Scientist: The target is a (2Fe-2S)-binding protein from Spirochaetota.

Target sequence: MPGITLTYVDGRRVEFEASPVVSVLVAAQRAGVALRHDCGGKAACGTCRVRVESGVTSPKTDRERHRLEAVGAGADERLACQARAGSDLRLAASLALGGPAVPGEPEGGRA

Starting minibinder: MSPEEFLFDLLEFFEDLLMYLEEGEEGVKEFAIRFLNAAMKELKELFSKKDSEDVEELMEEMLELIDLIRRGDKREAIKAIRRIIRKLRRIIRR

Predicted structure:
Amino acid sequence: MPGITLTYVDGRRVEFEASPVVSVLVAAQRAGVALRHDCGGKAACGTCRVRVESGVTSPKTDRERHRLEAVGAGADERLACQARAGSDLRLAASLALGGPAVPGEPEGGRA
Amino acid sequence: MSPEEFLFDLLEFFEDLLMYLEEGEEGVKEFAIRFLNAAMKELKELFSKKDSEDVEELMEEMLELIDLIRRGDKREAIKAIRRIIRKLRRIIRR
Repeated sequence: MPGITLTYVDGRRVEFEASPVVSVLVAAQRAGVALRHDCGGKAACGTCRVRVESGVTSPKTDRERHRLEAVGAGADERLACQARAGSDLRLAASLALGGPAVPGEPEGGRA
Repeated sequence: MSPEEFLFDLLEFFEDLLMYLEEGEEGVKEFAIRFLNAAMKELKELFSKKDSEDVEELMEEMLELIDLIRRGDKREAIKAIRRIIRKLRRIIRR
């Protein structure tokens, strides 16, 4: 099963396993690993952006490609809600947890 | 992970795979084969203690799908994915 190493903007690192049959975001959620996803994983916001430092991921769909383009994402970025792990991955979160676009965190809404 | 939760995940995976095959062709074959093999391994592990004819049939259909994808037979691969989706929905409803 692919292993994910996720580095946050503040330098903290977490590790979790991701089945290839689910998105990286779903895998993080099931492992109790925080990853920003303001739109709920619908490829609508871009807050789940991660930079792929190493590893193989699923292809992009047109929906993901359009969203990444709209938010000005770099060439090595994916939406964690759309990407599946095809190998061990090293990822860096592109946005800090609890960003300024959504005042207050919905802590009770997780899980 | 529960076997039931995995079957729902697998259903969503095949729905996405259908979309990948219809939208983009570059790299989709290698991705599909890699992920199908990983999915079959996990399916076998989760159902290893259960003698299930449905799971064995599903595994056989997934192997056939891999062969169709390797041969580049996109039309037949799409048909096979649709059969797999129908079988998964039936298994989940039981």

Colleague: All structures and binding changes here are computed predictions, not measurements.

Scientist: What happens with binder phenylalanine 13 to tryptophan and arginine 34 to tyrosine? Phe13 rests against the target's Val21 and Arg84, and Arg34 hydrogen-bonds to its Gly86 backbone.

Colleague: The pair is predicted to diminish binding, and no reliable pose emerges. Either bulky ring might be responsible.

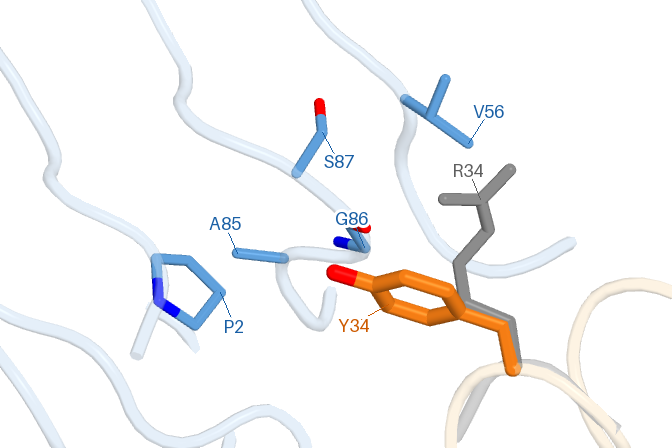
Arginine 34 to tyrosine, overlaid on the earlier pose near target Val56 and Gly86, with the old side chain gray, the new orange and target residues blue. Dashes in these pictures mark polar contacts in a single prediction; a bond that most other predictions lack is treated as absent in the text.

Scientist: And tyrosine 20 to leucine with alanine 39 to tyrosine? Tyr20 contacts the target's Thr61 and hydrogen-bonds to its Arg84, while Ala39 grazes its Val21.

Colleague: Predicted binding diminishes sharply, leaving the pose uncertain. Leucine lacks the hydroxyl, and the new tyrosine may not fit.

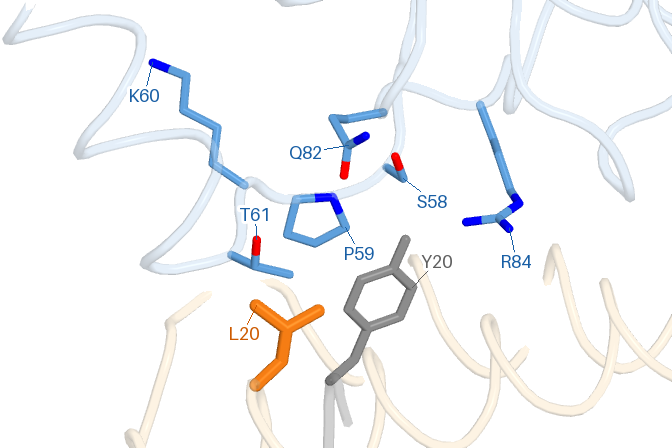
Tyrosine 20 to leucine, near target Thr61 and Arg84.

Scientist: What about leucine 10 to lysine with glutamate 23 to arginine? Leu10 brushes the target's Val21, and Glu23 hydrogen-bonds to its Asp62 backbone despite their like charges.

Colleague: Together they are predicted to diminish binding. Arg23 forms a salt bridge with target Asp62, and Lys10 bonds to the target's Val21 backbone. However, Lys10 sits near the target's positive Arg84, and binder Asp9 loses its salt bridge to target Arg30, which may outweigh the gains.

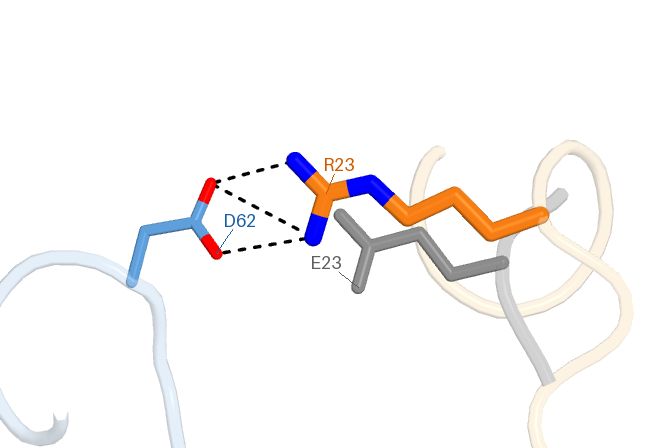
Glutamate 23 to arginine, with the old binder overlaid on the new pose beside target Asp62.

Scientist: Suppose leucine 10 to lysine accompanies glutamate 42 to aspartate, shortening a side chain that hydrogen-bonds to the target's Ser19?

Colleague: That is predicted to diminish binding greatly, with no dependable pose. Lysine's charge or aspartate's shorter reach could be at fault.

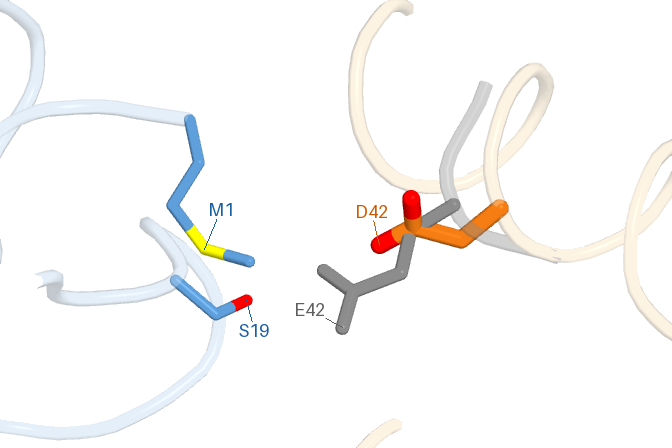
Glutamate 42 to aspartate, near target Met1 and Ser19.

Scientist: How does aspartate 9 to arginine fare? Asp9 touches the target's Val22 and pairs with its Arg30.

Colleague: Predicted binding is essentially unchanged, so we keep the starting design. Arg9 lies against the target's Val21 and Val22, perhaps offsetting the lost salt bridge.

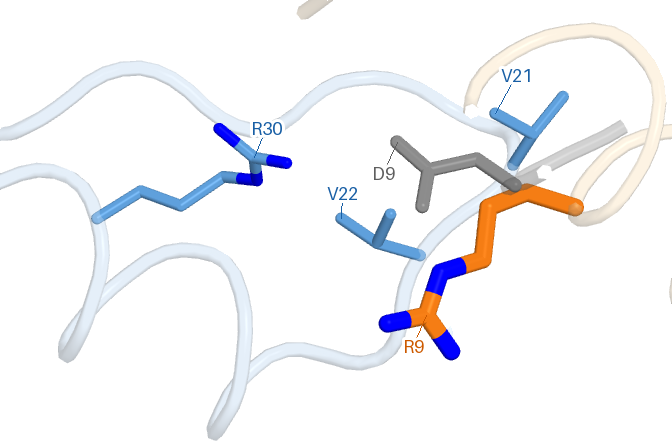
Aspartate 9 to arginine, near target Val21, Val22 and Arg30.

Scientist: What does phenylalanine 13 to alanine do, removing the ring from the target's Val21 and Arg84?

Colleague: It is predicted to boost binding greatly, and this variant becomes the working design. Ala13 still touches target Val21. Farther along the first helix, Tyr20 gains a hydrogen bond to target Ser58, and Glu23 settles against target Thr61 and Asp62. A smaller side chain probably lets the helix seat better.

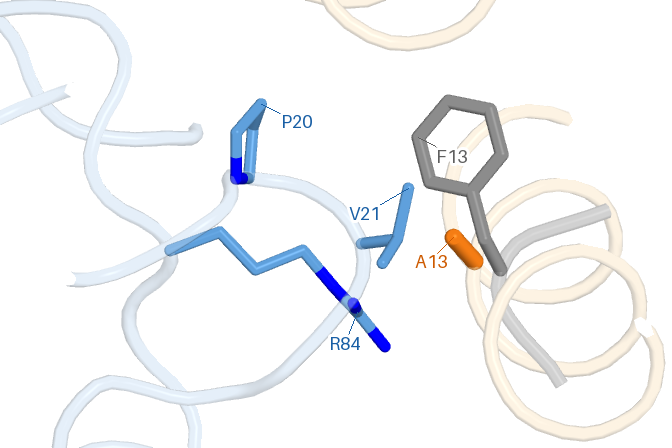
Phenylalanine 13 to alanine, near target Val21 and Arg84.

Scientist: And glutamate 23 to serine? Glu23 now has that packing plus its bond to the target's Asp62 backbone.

Colleague: The mutation is predicted to diminish binding. Ser23 makes no lasting contact, and binder Tyr20 leaves target Thr61. Serine seems too short to reach this loop.

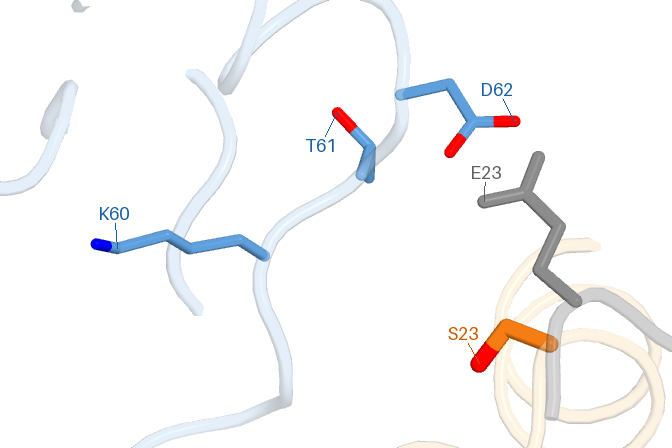
Glutamate 23 to serine, near target Thr61 and Asp62.

Scientist: What about tyrosine 20 to tryptophan? Tyr20 lies along the target's Ser58, Pro59 and Thr61, hydrogen-bonding to the serine.

Colleague: Here predicted binding diminishes steeply. Trp20 keeps the packing but loses that bond, and binder Glu23 loses its hold on the loop. Tyrosine's shape and hydroxyl appear to fit better.

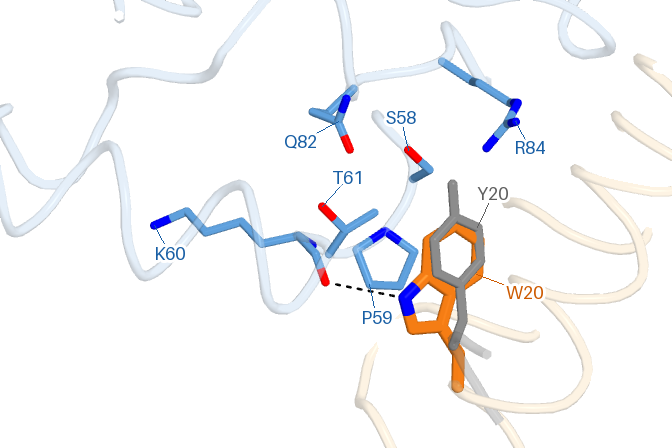
Tyrosine 20 to tryptophan, near target Ser58, Pro59 and Thr61.

Scientist: And phenylalanine 31 to leucine, on the second helix? Phe31 spans the target's Thr57, Ser58, Pro59, Arg84 and Gly86.

Colleague: It is predicted to diminish binding substantially. Of those partners, Leu31 retains only Ser58. A broad, flat ring likely bridges these target loops in a way leucine cannot.

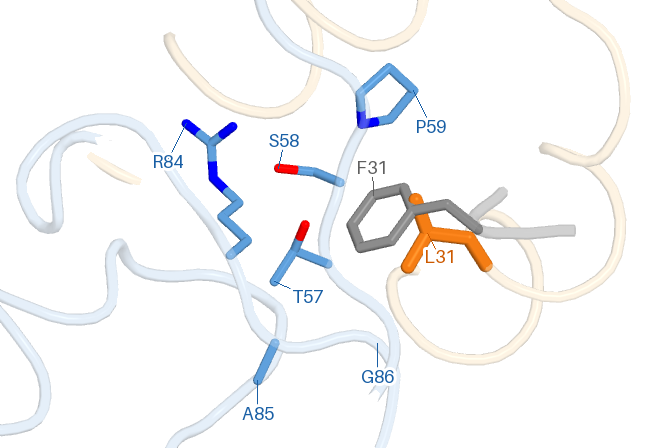
Phenylalanine 31 to leucine, among target Ser58, Pro59, Arg84 and Gly86.

Scientist: Consider glutamate 23 to glutamine with aspartate 67 to serine. Glu23 holds the target's Thr61 and Asp62, while Asp67 has no steady target contact.

Colleague: This variant is predicted to diminish binding. Gln23 only skims target Asp62, Ser67 stays out of contact, and binder Tyr20 loses its bond to target Ser58. Glutamate may anchor the loop better, though these mutations aren't separated.

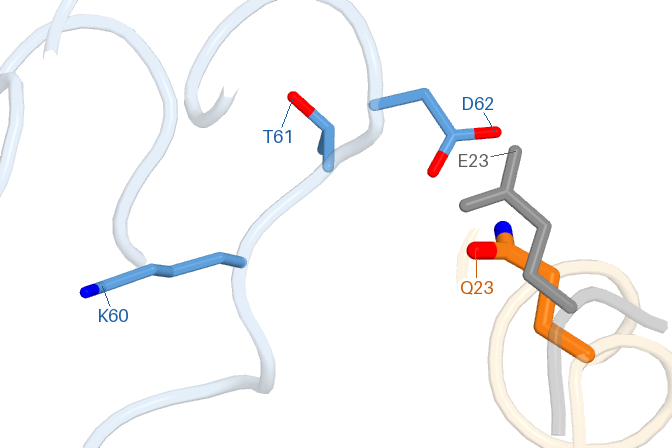
Glutamate 23 to glutamine, near target Thr61 and Asp62.

Scientist: What of glutamate 30 to tryptophan with phenylalanine 31 to aspartate? Glu30 touches the target's Val56, and Phe31 bridges its loops.

Colleague: Binding is predicted to diminish severely, and the pose is unresolved. Replacing the bridging ring with a charge is plausibly costly, but tryptophan could contribute.

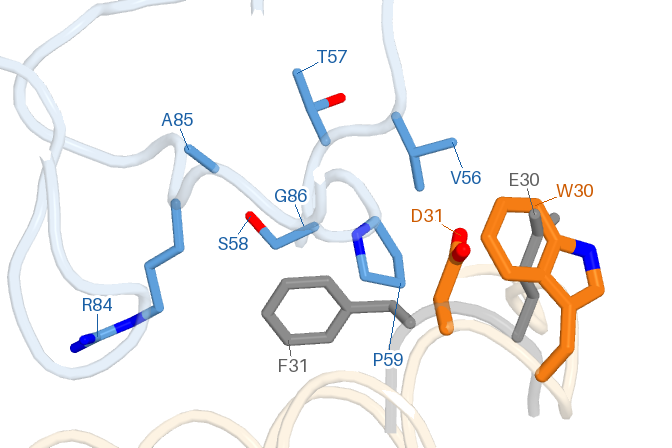
Glutamate 30 to tryptophan and phenylalanine 31 to aspartate, overlaid on the earlier pose near target Val56, Pro59 and Arg84.

Scientist: And glutamate 30 to aspartate with valine 55 to alanine? Glu30 meets the target's Val56, while Val55, on the binder's third helix, has no regular target partner.

Colleague: They are predicted to boost binding, so both enter the working design. Asp30 scarcely reaches target Val56, Ala55 stays clear, and binder Leu10 replaces Asp9 against target Val21. These contacts don't explain the gain or single out either mutation.

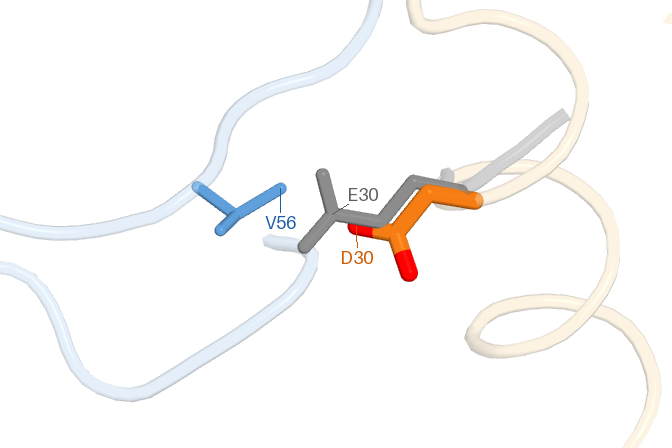
Glutamate 30 to aspartate, beside target Val56.

Scientist: How about alanine 13 to aspartate with alanine 38 to methionine? The alanines touch the target's Val21 and Pro20, respectively.

Colleague: The combination is predicted to diminish binding heavily, with no convincing pose. Charge beside valine or crowding at proline could explain it.

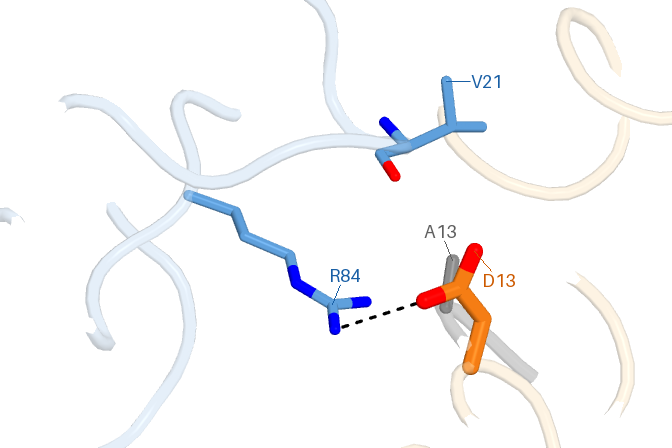
Alanine 13 to aspartate, near target Val21 and Arg84.

Scientist: And phenylalanine 6 to leucine with arginine 34 to isoleucine? Phe6 contacts the target's Val21. Arg34 touches its Val56 and Gly86, bonding to the glycine backbone.

Colleague: Predicted binding holds about level, and neither is kept. Leu6 grazes target Val21, and Ile34 touches only target Gly86, suggesting both positions have some latitude.

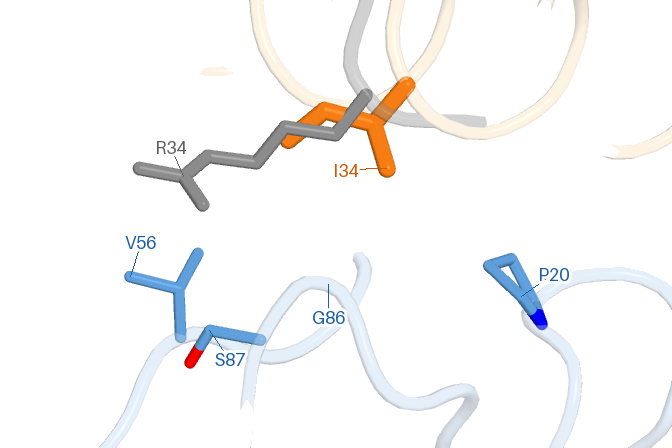
Arginine 34 to isoleucine, near target Val56 and Gly86.

Scientist: What does tyrosine 20 to tryptophan do in this working design, where Tyr20 still bonds to target Ser58 and packs along that loop?

Colleague: It is predicted to diminish binding. Trp20 bonds to the target's Pro59 backbone and touches its Arg84, but gives up its Thr61 and the bond to its Ser58. The exchange apparently falls short.

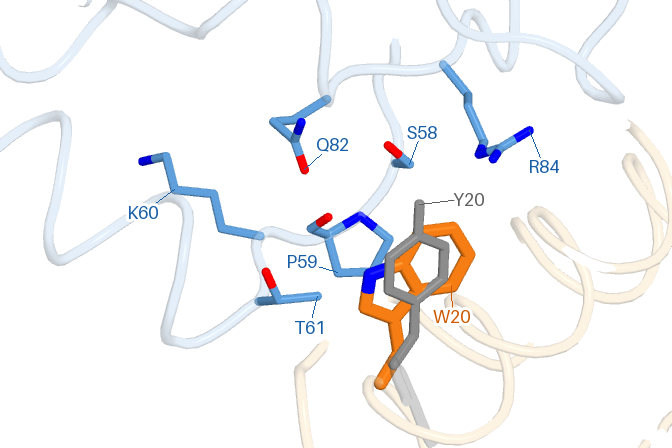
Tyrosine 20 to tryptophan, near target Ser58, Pro59 and Arg84.

Scientist: And arginine 34 to isoleucine alone, at the target's Val56 and Gly86?

Colleague: It is predicted to leave binding much the same, so Arg34 stays. Ile34 still meets target Gly86, and the backbone hydrogen bond seems dispensable.

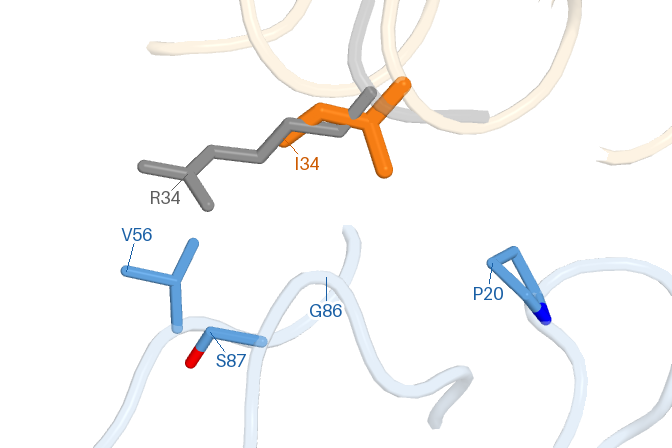
Arginine 34 to isoleucine, beside target Val56 and Gly86.

Scientist: What about glutamate 25 to aspartate with phenylalanine 35 to tyrosine? From a binder loop, Glu25 reaches the target's Pro59, Lys60 backbone and Arg65. Phe35 covers its Pro20 and Val21.

Colleague: Predicted binding diminishes markedly. Asp25 loses its contacts, including the salt bridge to target Arg65, while Tyr35 keeps the packing. Shorter reach is a likely cause, though the added hydroxyl may also matter.

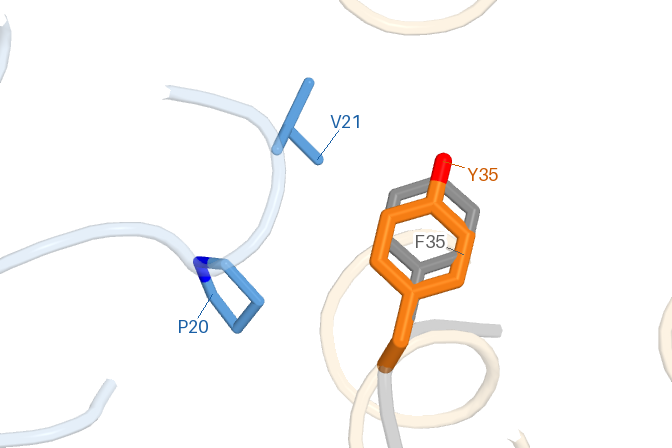
Phenylalanine 35 to tyrosine, near target Pro20 and Val21.

Scientist: And alanine 13 to tryptophan, where Ala13 touches the target's Val21?

Colleague: That is predicted to diminish binding greatly. Trp13 contacts target Arg84 instead, and binder Glu5 and Asp9 lose their salt bridges to target Arg30. The bulk probably displaces the helix.

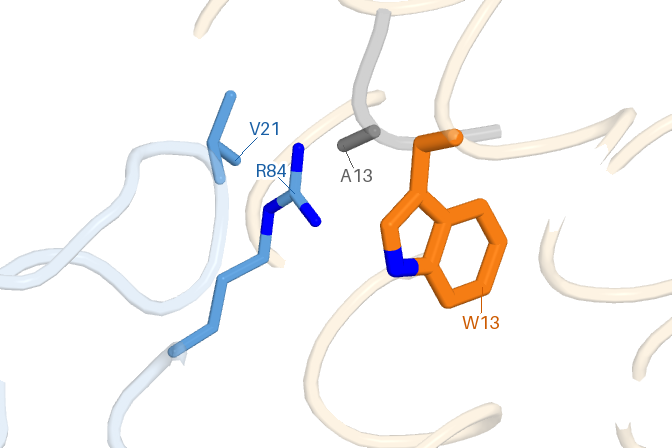
Alanine 13 to tryptophan, near target Val21 and Arg84.

Scientist: Which design is best overall?

Colleague: The one carrying phenylalanine 13 to alanine, glutamate 30 to aspartate and valine 55 to alanine. Its modelled interface is confident, and its predicted binding is far stronger than the starting design's.

Final sequence: MSPEEFLFDLLEAFEDLLMYLEEGEEGVKDFAIRFLNAAMKELKELFSKKDSEDAEELMEEMLELIDLIRRGDKREAIKAIRRIIRKLRRIIRR

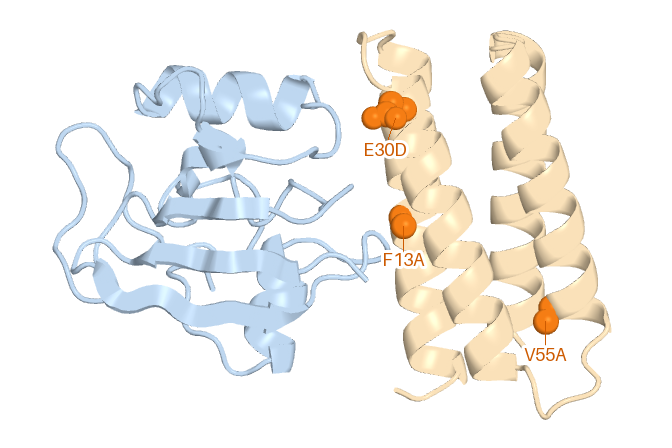
The final complex, with the target pale blue, the binder pale orange and side chains differing from the start as orange spheres.

Scientist: So what does this target want from a binder?

Colleague: The predictions favor nonpolar cover over the target's Pro20 and Val21, supplied by binder Phe6, Leu10, Phe35, Ala38 and, notably, a small Ala13. They favor Phe31's ring bridging the target's Ser58 and Arg84 loops, and Tyr20 bonding to its Ser58. Long acidic side chains at binder positions 23 and 25 reach the target's Asp62 backbone and Arg65, respectively. Binder Asp16 pairs with target Arg84, and Glu5 and Asp9 with target Arg30, although binder positions 9 and 34 tolerate some change.

In the binder, the predictions argue against bulk at 13, tryptophan at 20, losing the ring at 31 and shortening 23. From paired mutations only, they also caution against lysine at 10, charge at 13 and shortening 25.